The binder covered a patch of helices and loops on a bacterial thioredoxin-dependent peroxiredoxin, where aromatic and proline side chains lay beside a more polar, charged stretch. All structures and binding outcomes described here came from computational prediction, and none was measured.

The target sequence, possibly one domain of the protein, was: MVAWVAFPALAAPMPKTMLEPGVTAPDFTLPATLAGHDYTFALKQALAKGPVVLYFFPAAYTSGCDLEAHTFSTHAAQFAKAGASILGVSENSIAMLNKFEIDPNFCAGKFPIASDPSGSIGALYGVKLYPPQKGAKTIHGQTITHGFFARTTFVIAPDGKVVASMSSEKDGISPIQHVTRSLAIVQRLHEHKTP

The starting binder, an 83-residue minibinder, was: MASPAARESLERIMRLIEEMEKKPPGPADEFMLEMDLDELEDIVAKGEADPEFMEEVRRKISRAKLRRFPRGLRLRLRRIYRQ

In silico complex, binder last:
């Protein structure tokens, strides 16, 4: 008779602050949308193609998030030239994000946005989550009823290591600076890979 | 020549800064100021603010007493008025 030996899974504590450079990025899948097409984003599959710029943002259709998405979209060719892909993540529903992602004023169909409605993936990355704010509305006057991720950006190397992390809370950077700083980092990674 | 939206955004920012100077800020105060600053940056990026308005923004923010503010907000506000 073969005895069953069950090894207890090692449970790592959830990070209390955003992941620091040098740690392994937690793997995940999320519902996402690209060019109006819903699909399942898988971090491991994206990393097989190159670095991933993973950014968490408060809410679609708010001024700062709209500006950030637009700035990523106008720089999409530069990220692609550096071999990097971009993923945005918020607690918005996938239906809302589908509309946001295809809008030419925002993502313009240039990079995917994923839905983390429970905030569980943000929690794996130590992203601060603010509860729904009384009176918070989209630019269209719609009440926002979900939580808000603190604006937080990770650059993840193809080997799965976090090579950079930044947040508006810690670093005092603007939505545009999340884009320009992450681009500079993936460009440096690209330069080091091509001697 | 700044748009009415840019003027209203600056007024909200300064009111919130004054409130945070008087009371220890909570997480909601931090988040709301971040959102208002993000909105102002969007207005500027859309060309709805001119250099004279931005100089006024810098001047007003430079007078704020930031001792009680979270580190990230202090850094962000200092970047605005030191430019």
């Amino acid at each position: 008779m073969v005895a069953w030996v069950a090894f207890p899974a090692l449970a790592a504590p959830m990070p209390k602050t955003m992941l620091e450079p040098g740690v392994t990025a937690p793997d995940f899948t999320l519902p996402a949308t690209l060019a109006g097409h819903d699909y399942t984003f898988a971090l491991k599959q994206a990393l097989a193609k190159g670095p991933v710029v993973l950014y968490f943002f408060p809410a679609a259709y708010t001024s700062g998030c709209d500006l950030e998405a637009h700035t990523f979209s106008t720089h999409a060719a530069q990220f692609a030239k550096a071999g990097a892909s971009i993923l945005g993540v918020s607690e918005n529903s996938i239906a809302m994000l589908n509309k946001f992602e295809i809008d030419p004023n925002f993502c313009a169909g240039k990079f995917p946005i994923a839905s983390d409605p429970s905030g569980s993936i943000g929690a794996l990355y130590g992203v601060k989550l603010y509860p729904p704010q009384k009176g918070a509305k989209t630019i269209h006057g719609q009440t926002i009823t979900h939580g808000f991720f603190a604006r937080t950006t990770f650059v993840i190397a193809p080997d799965g290591k976090v090579v950079a992390s930044m947040s508006s809370e810690k670093d005092g950077i603007s939505p545009i600076q999340h884009v320009t700083r992450s681009l500079a980092i993936v460009q440096r990674l690209h330069e080091h890979k091509t001697p | 020549m700044a748009s009415p939206a840019a003027r209203e955004s600056l007024e909200r920012i300064m009111r919130l800064i004054e409130e945070m100077e008087k009371k220890p800020p909570g997480p909601a105060d931090e988040f709301m100021l971040e959102m208002d600053l993000d909105e102002l940056e969007d207005i500027v990026a859309k060309g709805e603010a001119d250099p004279e308005f931005m100089e006024e923004v810098r001047r007003k923010i430079s007078r704020a007493k930031l001792r009680r503010f979270p580190r990230g907000l202090r850094l962000r506000l200092r970047r605005i008025y030191r430019q």

The binder met the target with its second and fourth helices. Each design was compared with the working design, meaning the best one up to that point, which was initially the starting sequence.

G72M, in helix 4, gave a much poorer predicted binder. The binder's Gly72 had formed a backbone-to-backbone hydrogen bond with the target's Glu169, and with methionine the binder could not be placed reliably. Such a close approach of the two backbones probably left little room for a side chain.

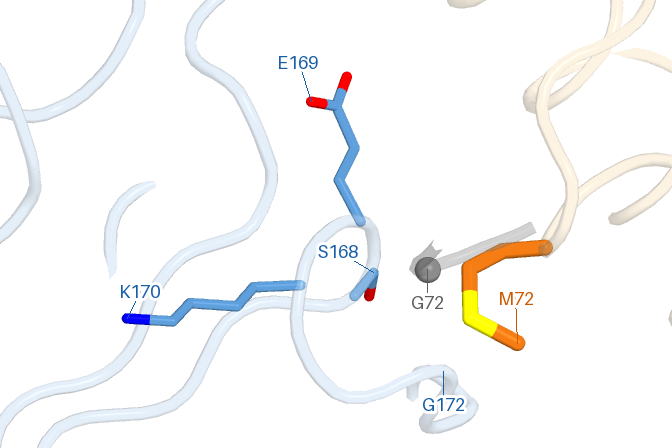
G72M beside target Ser168, Glu169, Lys170 and Gly172, with the old side chain in gray, the new one in orange and target residues in blue. These views use one predicted model apiece and draw its polar contacts as dashes; only those that persist from model to model count as bonds in the text.

G72R, at the same position, was predicted to be harmful. The modelled binding arrangement again became uncertain. Arginine differs from methionine in charge but is also long, which suggested that bulk near the target's Glu169 was the shared problem.

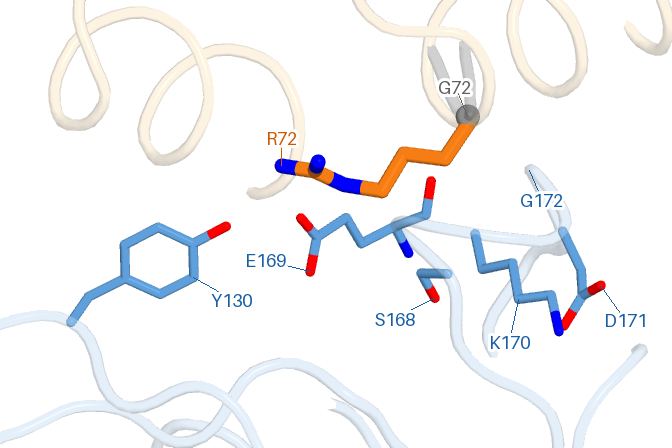
G72R laid onto the earlier design's pose, near target Tyr130 and Ser168 through Gly172.

With D38Q/E41N, in helix 2, predicted affinity fell sharply. The binder's Asp38 had formed a salt bridge with target Arg151 and rested against Gly64 and Pro175. Its Glu41 had touched target Leu67 and Ile176 and hydrogen-bonded to Ser174 and the Ile176 backbone. With both acids turned into neutral amides, no dependable complex emerged. Removing the partner of Arg151 was a plausible cause, but the effects of the two replacements could not be separated.

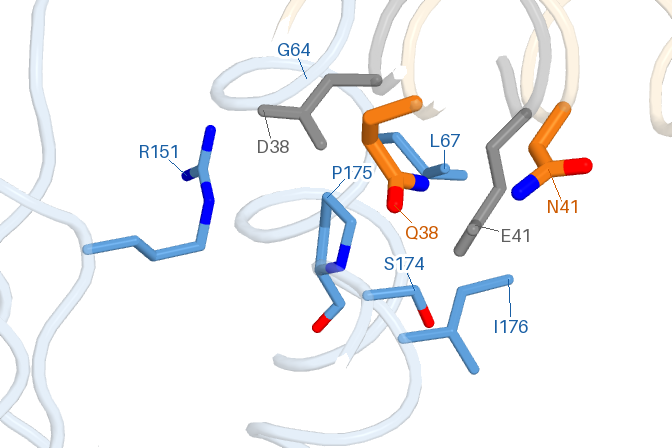
D38Q/E41N laid onto the earlier design's pose, with target Gly64, Leu67, Arg151 and Ser174 through Ile176.

E30V, also in helix 2, gave a much better predicted binder. The binder's Glu30 had formed a salt bridge with target Lys128, but it also sat close to the negative charge of target Glu169. Valine made no consistent target contact in this model, so relief from repulsion seemed to outweigh the lost salt bridge. A charged side chain has to be judged against all its neighbours. E30V was carried forward in the working design.

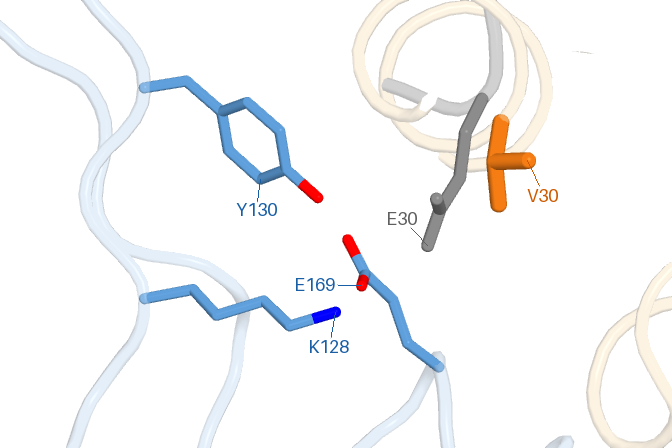
E30V with target Lys128, Tyr130 and Glu169.

R79I, in helix 4, was predicted to be very harmful. The binder's Arg79 had donated hydrogen bonds to the backbone of target Asp171 and Gly172, despite lying near the positive Arg181. An isoleucine side chain cannot make those bonds, and the binder's placement became doubtful. Here the polar contacts apparently mattered more than the nearby like charge.

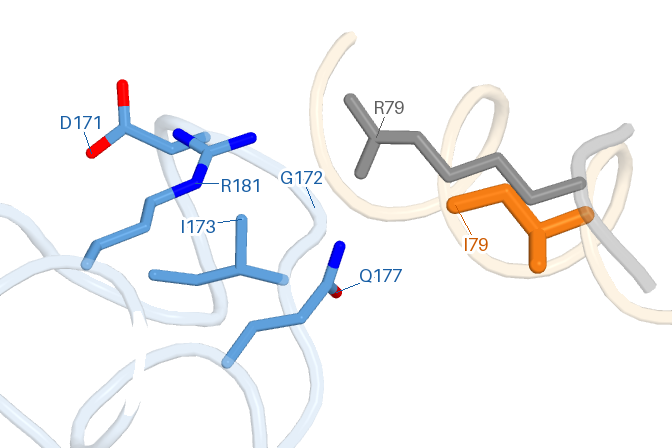
R79I with target Asp171, Gly172, Ile173, Gln177 and Arg181.

Predicted affinity rose with S9A/E41D. Binder position 9, in helix 1, had no lasting target contact before or after, although alanine generally favors a helix. At position 41, the shorter aspartate gave up glutamate's hydrogen bonds and only grazed target Leu67, Ser174 and Pro175. The binder's Asp38 also lost contact with target Gly64, and its Arg76 with target Ser174. These contacts did not explain the gain, and neither replacement could be credited alone. Both joined E30V in the working design.

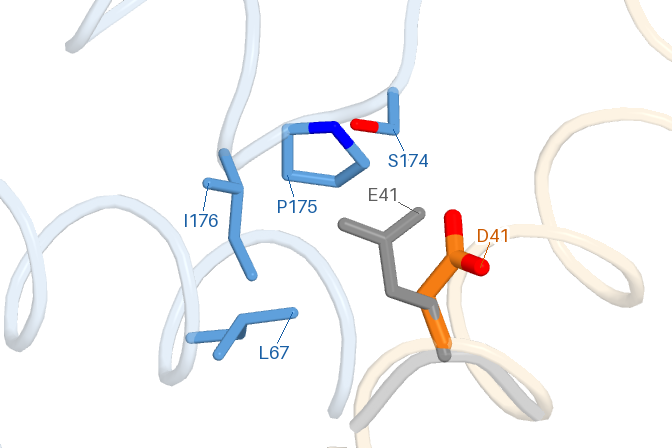
E41D with target Leu67, Ser174, Pro175 and Ile176.

A28Y/D42K, in helix 2, made a far poorer predicted binder. The binder's Ala28 had lightly brushed target Tyr130 and Gln133, while its Asp42 had lain against target Ser63 and Leu67. The new design had no trustworthy position on the target. The added aromatic bulk, the longer and oppositely charged lysine, or both could have been responsible.

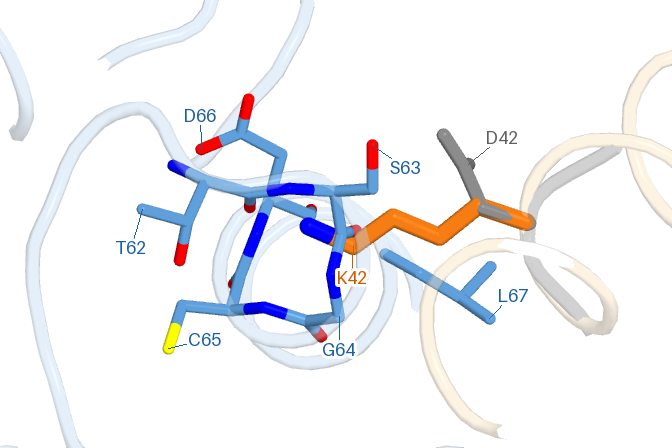
D42K laid onto the earlier design's pose, beside target Thr62 through Leu67.

E34R, in the same helix, lowered predicted affinity greatly. The binder's Glu34 had packed against target Ser168 and Glu169, bringing like charges together. Arginine kept that packing and added a salt bridge to Glu169 and a hydrogen bond to its backbone, while binder Arg76 regained contact with target Ser174. The contacts looked favorable and left the result unexplained, a reminder that a new salt bridge need not improve the whole interface.

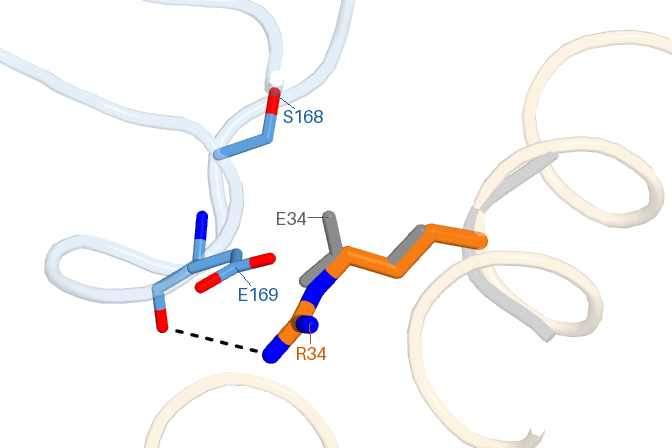
E34R with target Ser168 and Glu169.

R76D, in helix 4, was predicted to be strongly harmful. The binder's Arg76 had rested on target Gly172, and the aspartate design could not be positioned with confidence. A short acid may have failed to reach that surface, or been repelled by the target's Glu169 and Asp171.

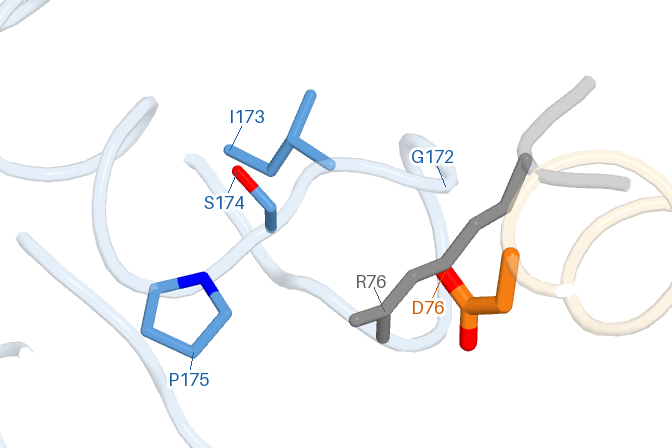
R76D with target Gly172, Ile173, Ser174 and Pro175.

With D38S, predicted affinity fell steeply. Serine kept the contact with target Pro175 but lost the salt bridge to Arg151. The binder's Glu34 paired with that arginine instead, and its Met35 gained contact with target Thr62. Those adjustments evidently did not compensate, which suggested that the acid was needed at position 38 itself.

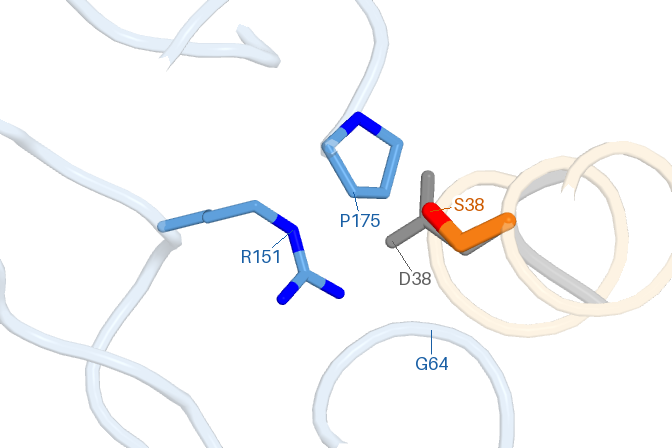
D38S with target Gly64, Arg151 and Pro175.

F31W, in helix 2, produced a much poorer predicted binder. The binder's Phe31 had nestled among target Pro58, Tyr130, Gln133 and Phe148, a largely nonpolar setting suited to a phenyl ring. With tryptophan, the model found no reliable arrangement. The larger ring system probably did not fit the same space.

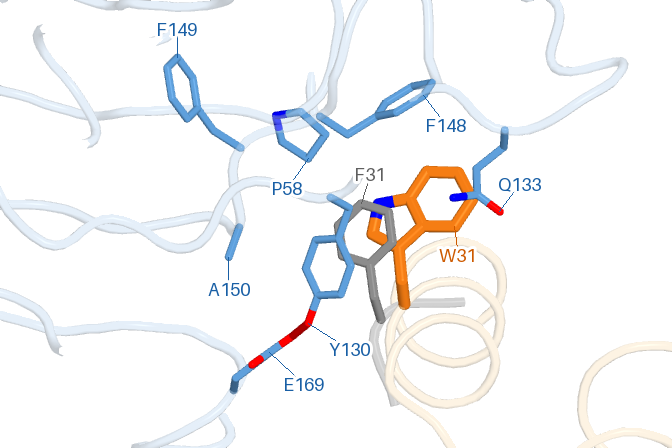
F31W among target Pro58, Tyr130, Gln133, Phe148, Phe149 and Ala150.

E39I, further along helix 2, was predicted to be very harmful. Isoleucine lay against target Ser63, as glutamate had. Elsewhere, binder Pro27, Met35 and Asp38 gained contact with target Tyr130, Thr62 and Gly64, respectively, while binder Asp42 lost contact with target Leu67. These shifts offered no clear explanation, although a branched, nonpolar side chain may have been a poor match for this polar spot.

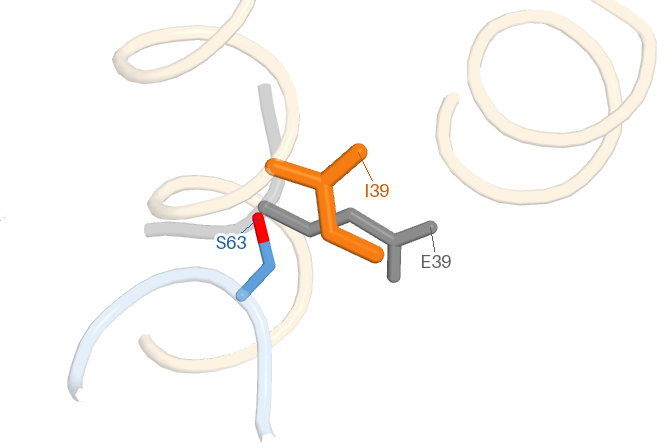
E39I beside target Ser63.

E34N was predicted to be helpful. Where the binder's Glu34 had pressed against target Ser168 and Glu169, asparagine touched them only lightly and removed the like-charge pairing with Glu169. Taken with E34R, this suggested that a smaller, neutral side chain suited the position better than a long one of either charge. E34N was kept, making the working design S9A/E30V/E34N/E41D.

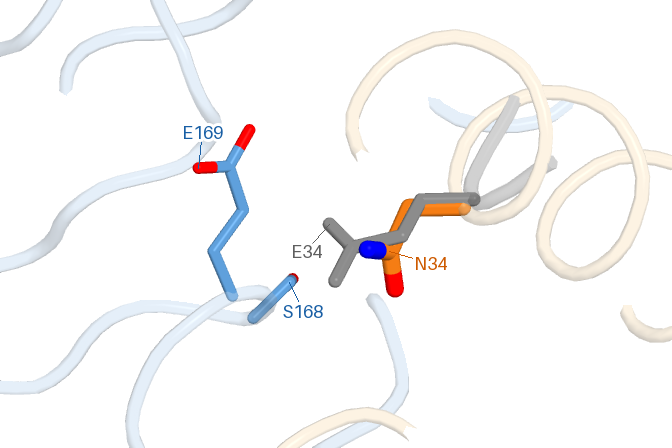
E34N with target Ser168 and Glu169.

E39S caused a large fall in predicted affinity. The binder's Glu39 had packed against target Ser63, whereas serine merely skimmed Ser63, Gly64, Leu67 and Pro175, and the binder sat differently on the target. Since isoleucine had also fared badly, glutamate's reach, its charge or both may have helped to position helix 2.

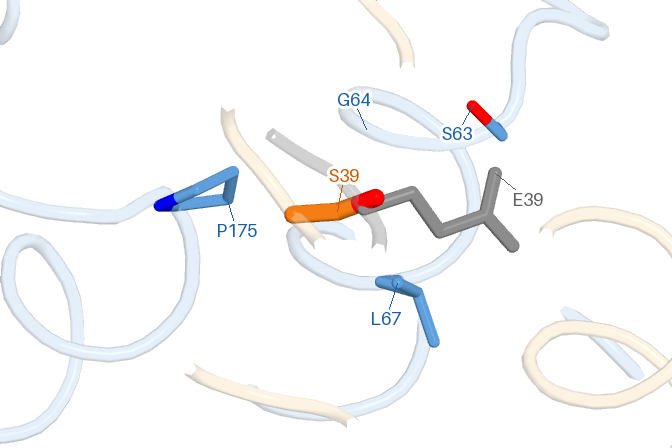
E39S with the old binder laid onto the new pose, near target Ser63, Gly64, Leu67 and Pro175.

R71E, in helix 4, was predicted to be harmless, with essentially no change. In the working design, binder Arg71 made only glancing contact with target Lys170, and glutamate made none that persisted. This marginal role probably explained why a charge reversal was tolerated. The working design kept Arg71.

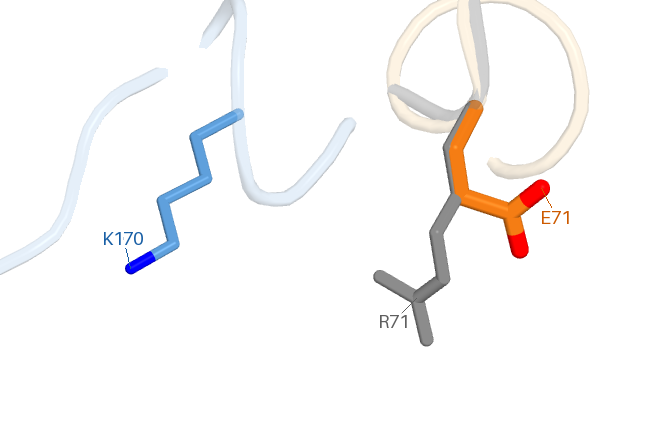
R71E near target Lys170.

D41L gave a far poorer predicted binder. The binder's Asp41 had lightly touched target Leu67, Ser174 and Pro175, and leucine retained only a faint contact with Ser174. So small a change in contacts hardly accounted for the loss, though a short acid may have suited this site better than a bulkier nonpolar group.

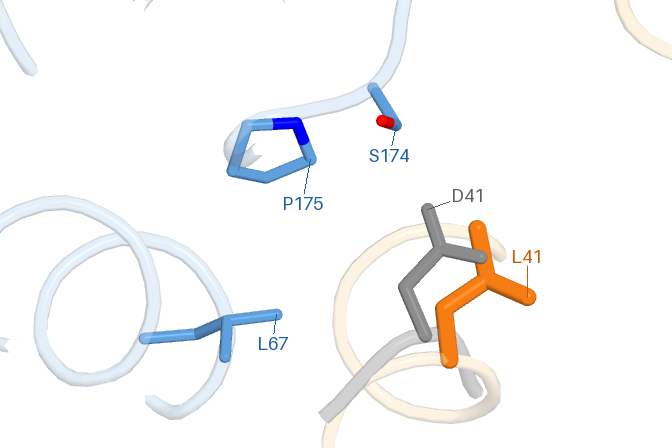
D41L with target Leu67, Ser174 and Pro175.

F31W/R76H was predicted to be highly harmful. The binder's Phe31 had been seated against target Pro58, Tyr130, Phe148 and Ala150, and its Arg76 against target Gly172. After the replacements, the modelled complex was unreliable. F31W alone had been very damaging in an earlier design and might have sufficed here, so the effect of histidine remained unknown.

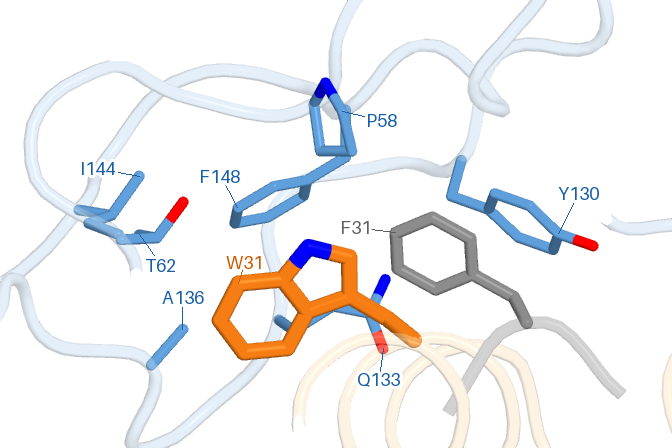
F31W among target Pro58, Thr62, Tyr130, Gln133 and Phe148.

With G72R, now made in the updated working design, predicted affinity fell sharply. The binder's Gly72 had just brushed target Glu169, Lys170 and Gly172. Arginine hydrogen-bonded to the backbone of Glu169 and Lys170 and lay against Asp171 and Gly172. However, binder Val30 lost a contact it had by then formed with target Glu169, and binder Arg79 lost its hydrogen bond to target Asp171, along with its proximity to Arg181. Making room for a long side chain seemed to disturb the surrounding interface, consistent with the earlier replacements here.

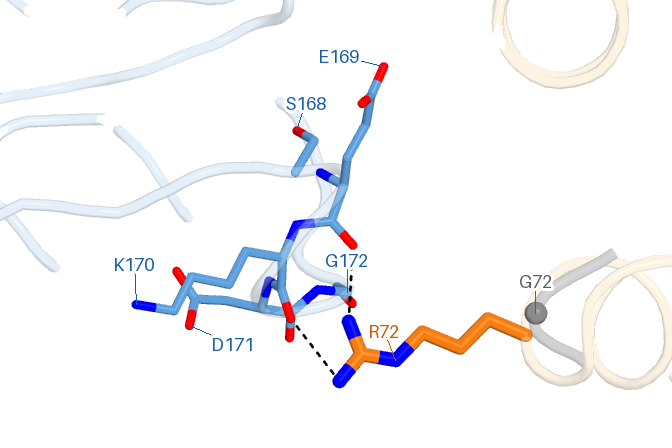
G72R with the old binder laid onto the new pose, beside target Ser168 through Gly172.

The best design overall was S9A/E30V/E34N/E41D, a much better predicted binder than the start, with a confidently modelled interface.

Its sequence was: MASPAAREALERIMRLIEEMEKKPPGPADVFMLNMDLDELDDIVAKGEADPEFMEEVRRKISRAKLRRFPRGLRLRLRRIYRQ

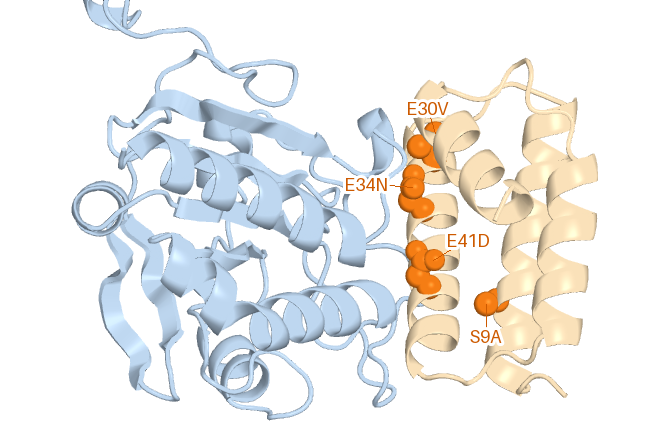
The whole final complex, with the target in pale blue, the binder in pale orange and the side chains that differ from the start as orange spheres.

Taken together, the predictions favored an interface carried by binder helices 2 and 4. On helix 2, they favored Phe31 against the target's Pro58, Tyr130, Phe148 and Ala150, an acid at position 38 to pair with target Arg151, and Glu39 against target Ser63. The binder's Asp42 lay on target Ser63 and Leu67, but was never replaced alone. On helix 4, they favored glycine at position 72, Arg76 against target Gly172, and Arg79 donating hydrogen bonds to the target backbone at Asp171 and Gly172, while position 71 tolerated either charge.

Near the target's Glu169, the predictions preferred compact, neutral binder side chains, namely Val30 and Asn34. They also preferred aspartate to leucine at binder position 41, although its advantage over glutamate was seen only together with S9A. The binder features they disfavored were long charged residues at 34, glutamate at 30, a larger ring at 31, bulk at 72, and the loss of the charged side chains at 38, 39, 76 and 79.